A methionine at the very start of the target chain marked one edge of this binding site, beside a largely hydrophobic stretch of helices. The target was an Rrf2 family transcriptional regulator from Phycisphaerae, and the binder was a 70-residue minibinder.

Target sequence: MLSRTSEYALRAMVCLTRHVDEWPIPGPKIAEETGIPRKYLSNVLGQLVRAGVLVATPGVGGGFRMVRRPQEVRLHEILTPFEPALGPSRPCPFGNEICGDANPCAGHARWKSVRDAYGEFLRTTSIQDVSVGQNGASGNGSGKRERQ

Starting binder: SSPRERRYLEFLRAHPGNSLIAIFQKEFERLAARRGLDPGIARIMAEMLLAMLREDDPELAREFEAFVNQ

The binder's second helix lay against target M1, L2, E7, F94 and V114, while its third ran across target L10, Y118, F121 and V130. Each trial mutated the best binder so far, called the reference, and was compared with it. All structures and outcomes here are computed predictions, untested by experiment.

## Trial 1: D38L+E55S

Binder D38, in a loop, had no stable partner, while E55 hydrogen-bonded to target S113 and lay against V114 and A117. The predicted effect of D38L+E55S was weaker binding. The variant could not be placed reliably, so its contacts were unknown. Serine may have been too short to replace glutamate, though either mutation could have been responsible.

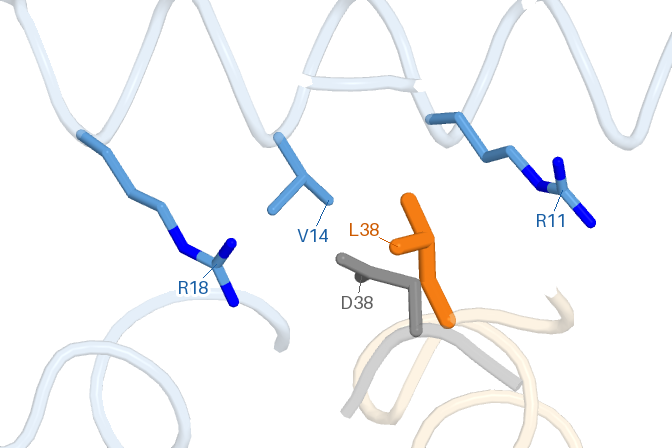
D38L near target R11, V14 and R18, with the old side chain gray, the new one orange and target residues blue. Each close-up shows one of several predicted models, with close polar atoms joined by dashes; the discussion ignores those that don't recur across predictions.

## Trial 2: L20I+E47M

Binder L20 rested on target V114, and E47 on target F121 and V130. The variant was predicted to associate more readily and became the reference. I20 only grazed V114, M47 kept the glutamate's partners, and binder R43 gained a hydrogen bond to the target V130 backbone. Removing a charge from a hydrophobic patch may have helped, but the two mutations were not separated.

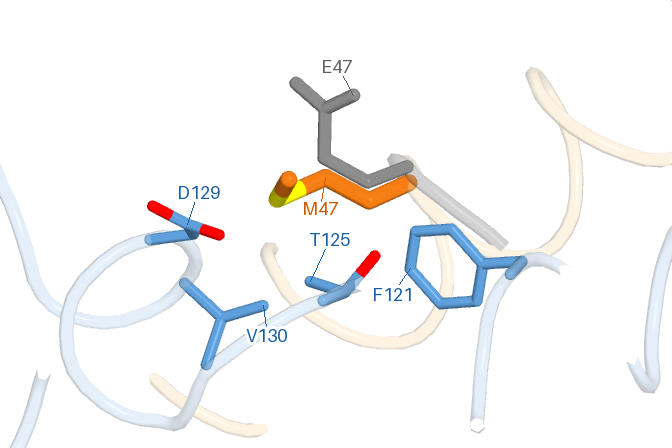
E47M beside target F121, T125, D129 and V130.

## Trial 3: E27D

Binder E27, in the second helix, leaned on target M1. E27D was classed as strongly affinity-enhancing in the prediction and was carried forward. D27 hydrogen-bonded to the backbone of target M1 and L2, and binder S19 and I23 picked up target P93 and M1, respectively. The shorter side chain probably placed its carboxylate better against the start of the target chain.

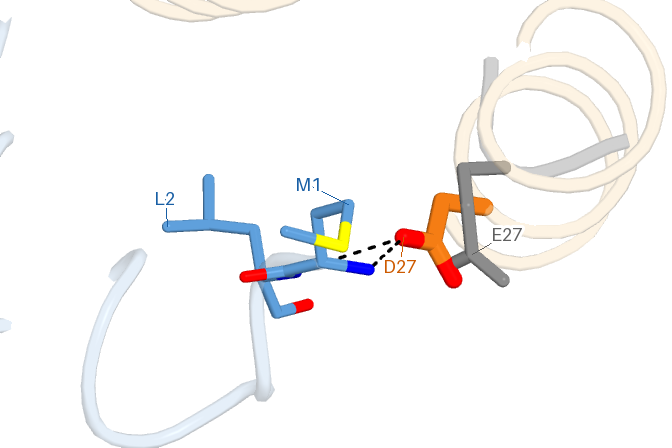
E27D beside target M1 and L2.

## Trial 4: S19R+M48W

Binder S19 touched target P93 and F94, hydrogen-bonding to the P93 backbone, and M48 sat on target Y118. The variant showed a large loss in computed affinity. R19 found no lasting partner. W48 reached target M1, Y118, F121 and L122, but the pose shifted and binder M52 lost target M1 and W111. Tryptophan may have been too bulky, although R19 could have shared the blame.

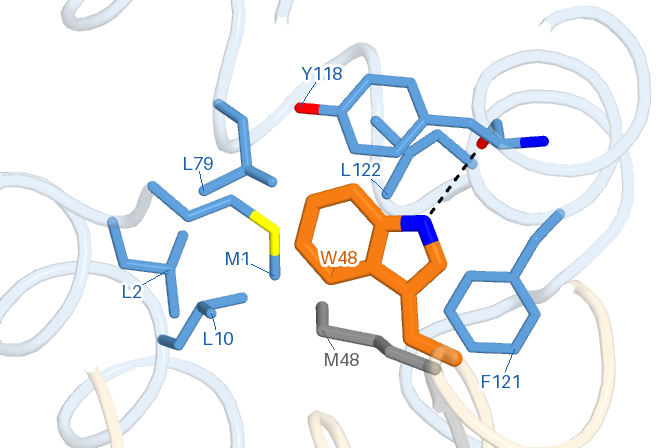
M48W among target M1, Y118, F121 and L122.

## Trial 5: R30V+E55R

Binder R30 hydrogen-bonded to the backbone of target L2, and E55 to target S113. With R30V+E55R, the modelled complex seemed much more loosely bound, and no trustworthy pose emerged. Valine's side chain cannot hydrogen-bond, and R55 reversed a charge not far from target R110, so either could have hurt.

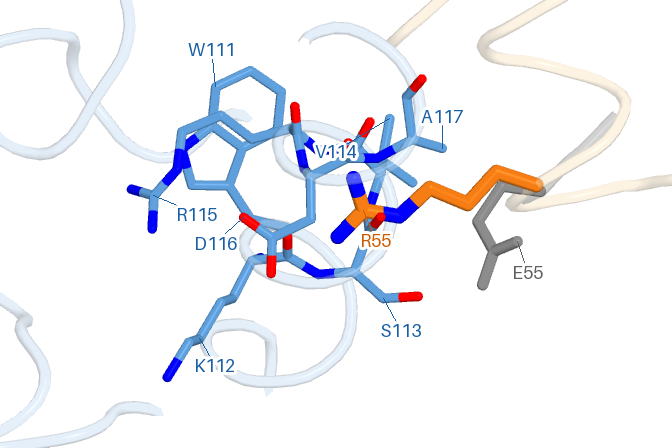
E55R laid onto the earlier design's pose, near target S113, V114 and A117.

## Trial 6: F24N+L31A

Binder F24 covered target M1, and L31 met target E7. By the model's reckoning, the variant was a weaker binder than the reference. N24 had no consistent contact, and A31 merely brushed target E7 and R11. Both mutations removed hydrophobic surface from the second helix, the likely cost.

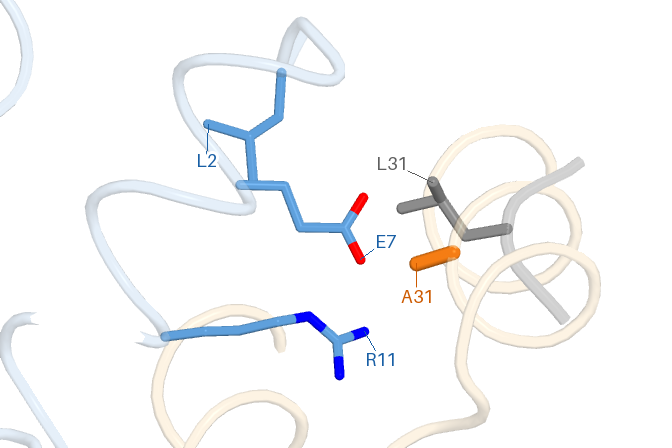
L31A near target L2, E7 and R11.

## Trial 7: I41A+I44L

In the binder's third helix, I41 touched target E7, L10 and R11, and I44 touched target L10 and V130. The expected effect of I41A+I44L was much weaker binding. The variant's position was uncertain. Shrinking one side chain and reshaping its neighbour may have spoiled the fit around target L10.

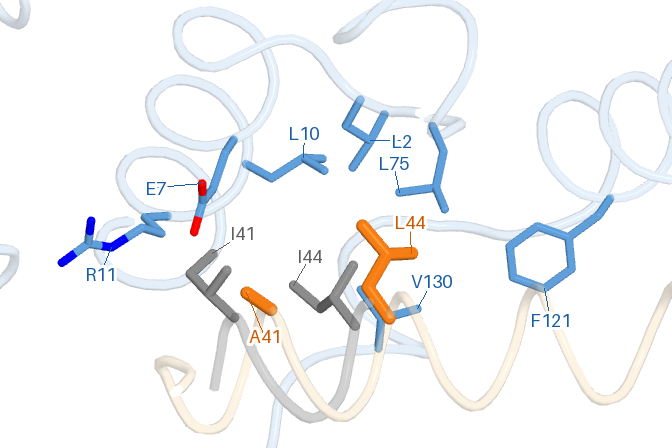
I41A+I44L near target E7, L10, R11 and V130.

## Trial 8: M48V

Binder M48 lay against target Y118. The M48V variant was predicted to associate far less readily, and it had no dependable pose. As a lone mutation, it showed that this position mattered. Short, branched valine probably could not reach into the aromatic patch, and it also suits helices less well than methionine.

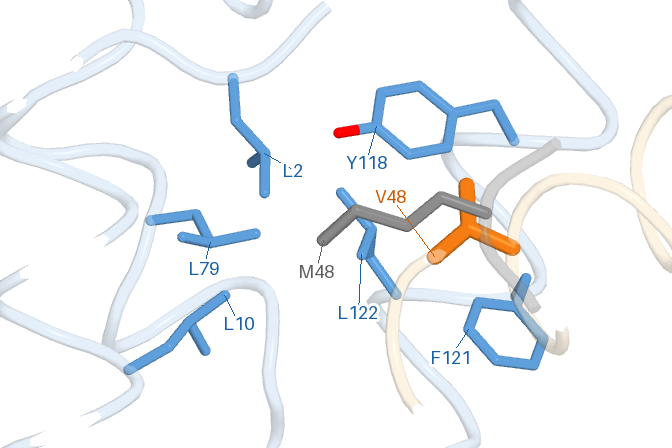
M48V near target L2, Y118, F121 and L122.

## Trial 9: S19K+I41V

Binder S19 engaged target P93 and F94, while I41 contacted target E7, L10 and R11. The pair was classed as affinity-enhancing in the prediction and became the reference. K19 and V41 kept those partners, although the hydrogen bond to P93 disappeared. Binder R30 and L31 gained backbone hydrogen bonds to target R4, and L31 reached target L2. A slightly smaller residue at 41 may have let the second helix settle closer.

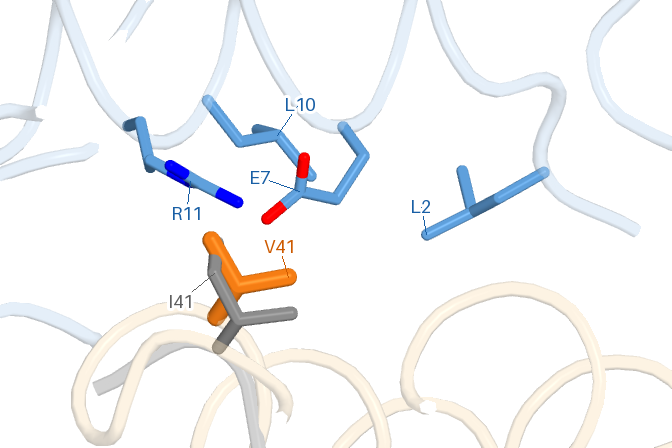
I41V beside target E7, L10 and R11.

## Trial 10: I20L+L37D

Binder I20 by now nestled against target F94, W111 and V114, and loop residue L37 touched target E7. Computed affinity fell sharply for this variant. L20 lost F94, D37 had no stable partner, and binder K19 and I23 left target P93. New salt bridges from binder R30 and R34 to target E7 did not compensate. Poorer packing at the target's P93–F94 loop, or repulsion between D37 and E7, could explain the result.

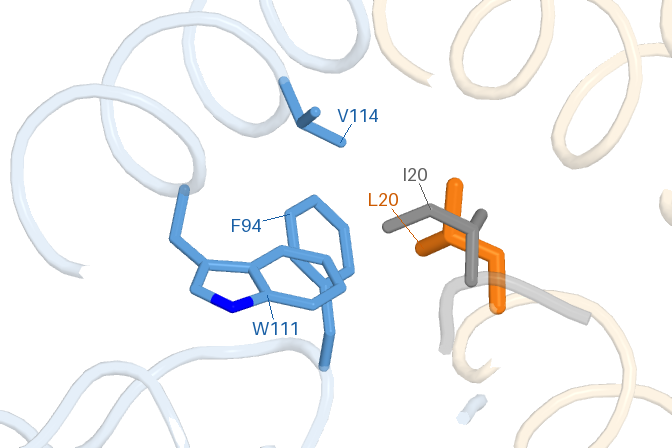
I20L beside target F94, W111 and V114.

## Trial 11: I44W+E55Y

Binder I44 sat against target L10 and V130, and E55 against target S113, V114 and A117. With I44W+E55Y, the modelled complex seemed far more loosely bound. No reliable arrangement was found, so crowding by one or both large rings was only a plausible explanation.

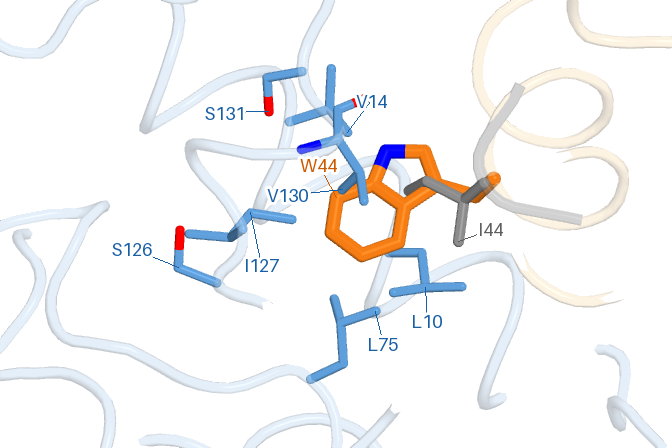
I44W laid onto the earlier design's pose, near target L10, V14 and V130.

## Trial 12: I23Y+M48F

Binder I23 contacted target M1, P93 and W111, and M48 now contacted target L2, Y118 and F121. By the model's reckoning, the variant bound about as well as the reference, which was retained. Y23 exchanged target M1 for R90, and F48 added target L122, but binder L31 lost target E7 and I44 lost target L10. Gains and losses may have cancelled.

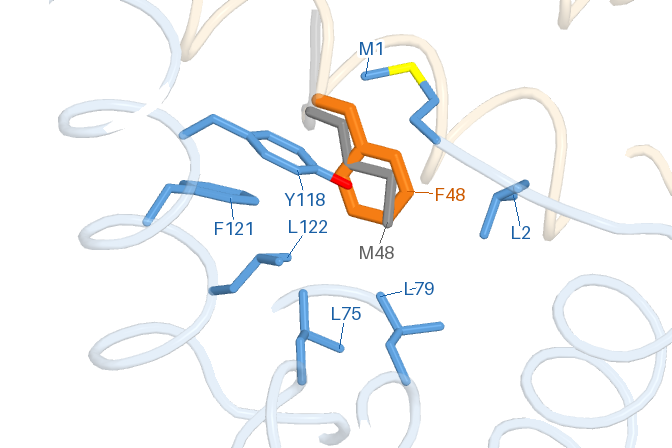
M48F among target L2, Y118, F121 and L122.

## Trial 13: I23D+D56I

Binder I23 lay on target M1, P93 and W111, while D56 formed a salt bridge with target R110 and touched V114. The predicted effect of I23D+D56I was weaker binding. D23 made no lasting contact, and I56 touched R110 without being able to pair with its charge. Each residue's chemistry seemed poorly suited to its surroundings.

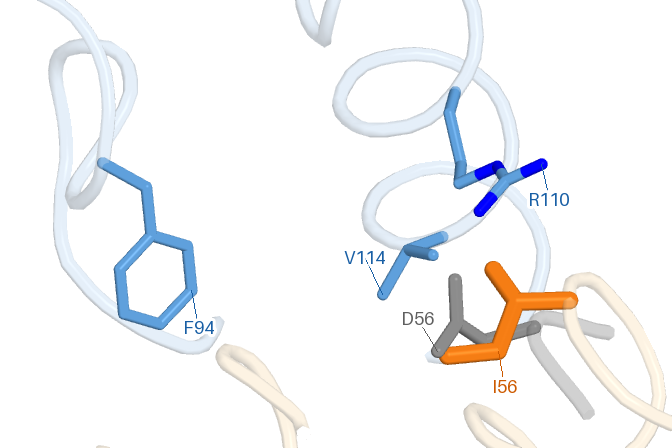
D56I near target F94, R110 and V114.

## Trial 14: L31R+D56S

Binder L31 met target L2, R4 and E7, and D56 paired with target R110. The variant was predicted to associate much less readily. R31 formed a salt bridge with target E7, but S56 had only a glancing contact with target V114, and binder K19 and I23 lost target P93. The new charge pair apparently could not offset the lost R110 bridge and packing.

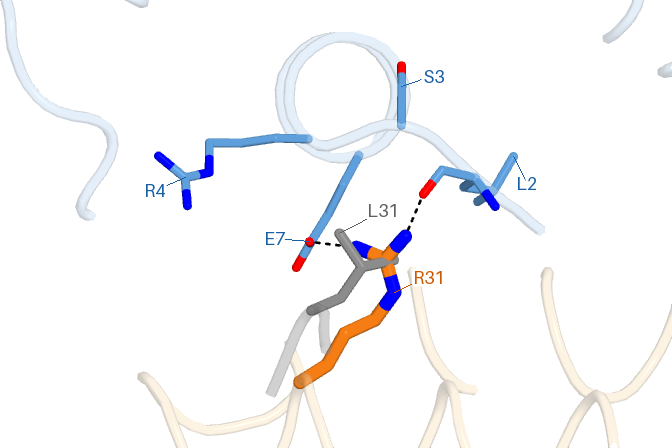
L31R beside target L2, R4 and E7.

## Trial 15: D27M

Binder D27 hydrogen-bonded to the backbone of target M1 and L2. D27M was classed as strongly affinity-reducing in the prediction. M27 touched both residues but made neither hydrogen bond. Together with trial 3, this suggested that the position needed a short, well-placed hydrogen-bond acceptor.

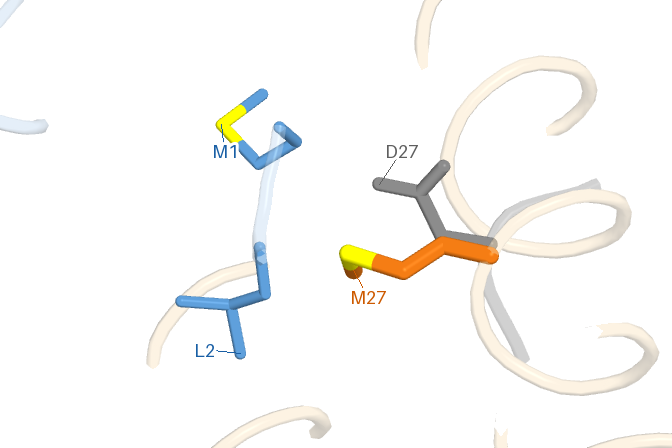
D27M beside target M1 and L2.

## Trial 16: M47Q

Binder M47 rested on target F121 and V130. M47Q gave essentially no change in computed affinity and was not adopted. Glutamine kept both contacts, suggesting that an uncharged side chain of similar length was enough, even a polar one.

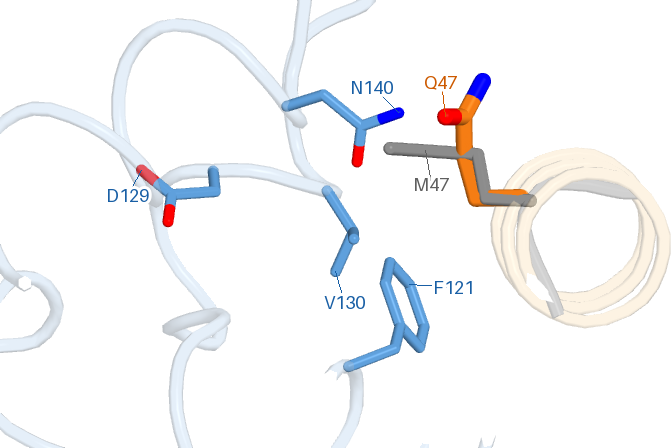
M47Q beside target F121, D129 and V130.

## Trial 17: K19S

Binder K19 lay on target P93 and F94. With K19S, the modelled complex seemed about as tightly bound, and the reference stood. Serine kept both partners and restored the hydrogen bond to the P93 backbone. Since undoing S19K cost nothing evident, I41V probably accounted for the gain in trial 9.

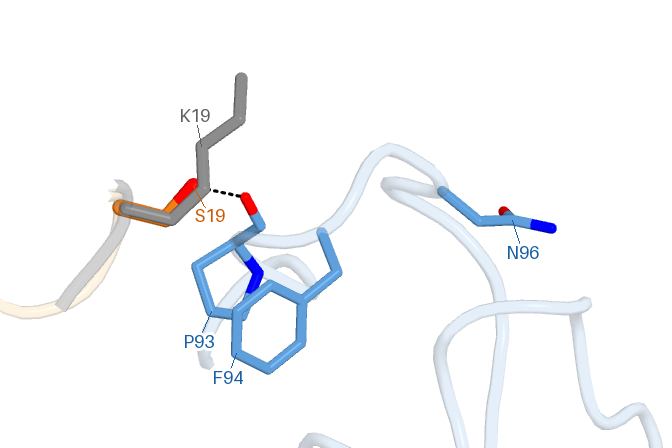
K19S near target P93, F94 and N96.

## What the target wants

The best design came from trial 9 and carried S19K+L20I+E27D+I41V+E47M. It had a confidently modelled interface and was predicted to bind far better than the start.

Final binder: SSPRERRYLEFLRAHPGNKIIAIFQKDFERLAARRGLDPGVARIMAMMLLAMLREDDPELAREFEAFVNQ

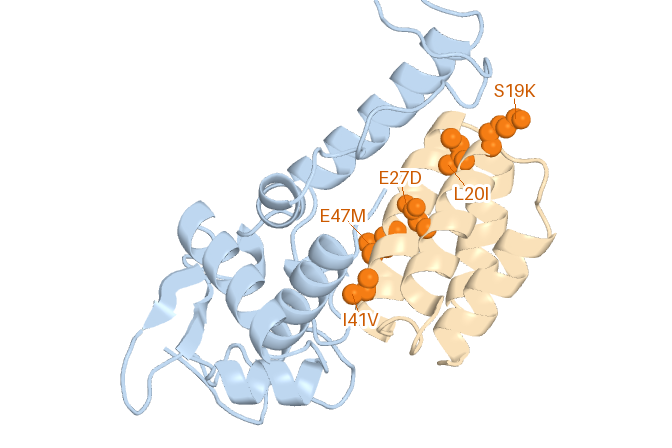
The final complex, with the target pale blue, the binder pale orange and side chains that differ from the start as orange spheres.

The predictions most clearly favored aspartate at binder position 27, bonded to the backbone of target M1 and L2, and a long hydrophobic residue at 48, against target Y118 and F121. Methionine served at 48, and phenylalanine was tolerated alongside I23Y. Valine appeared preferable to isoleucine at 41, while 47 accepted methionine or glutamine and 19 lysine or serine.

Evidence from paired mutations was less certain. It favored keeping hydrophobic binder residues I20, I23, F24, L31, L37 and I44, with E55 facing target S113, D56 paired with target R110, and R30 bonded to the target L2 backbone.

The predictions argued against removing the acceptor at 27 or shortening 48 to valine and, more tentatively, against tryptophan at 44 or 48 and aspartate at 23 or 37. New contacts were of little use when established ones were lost in exchange.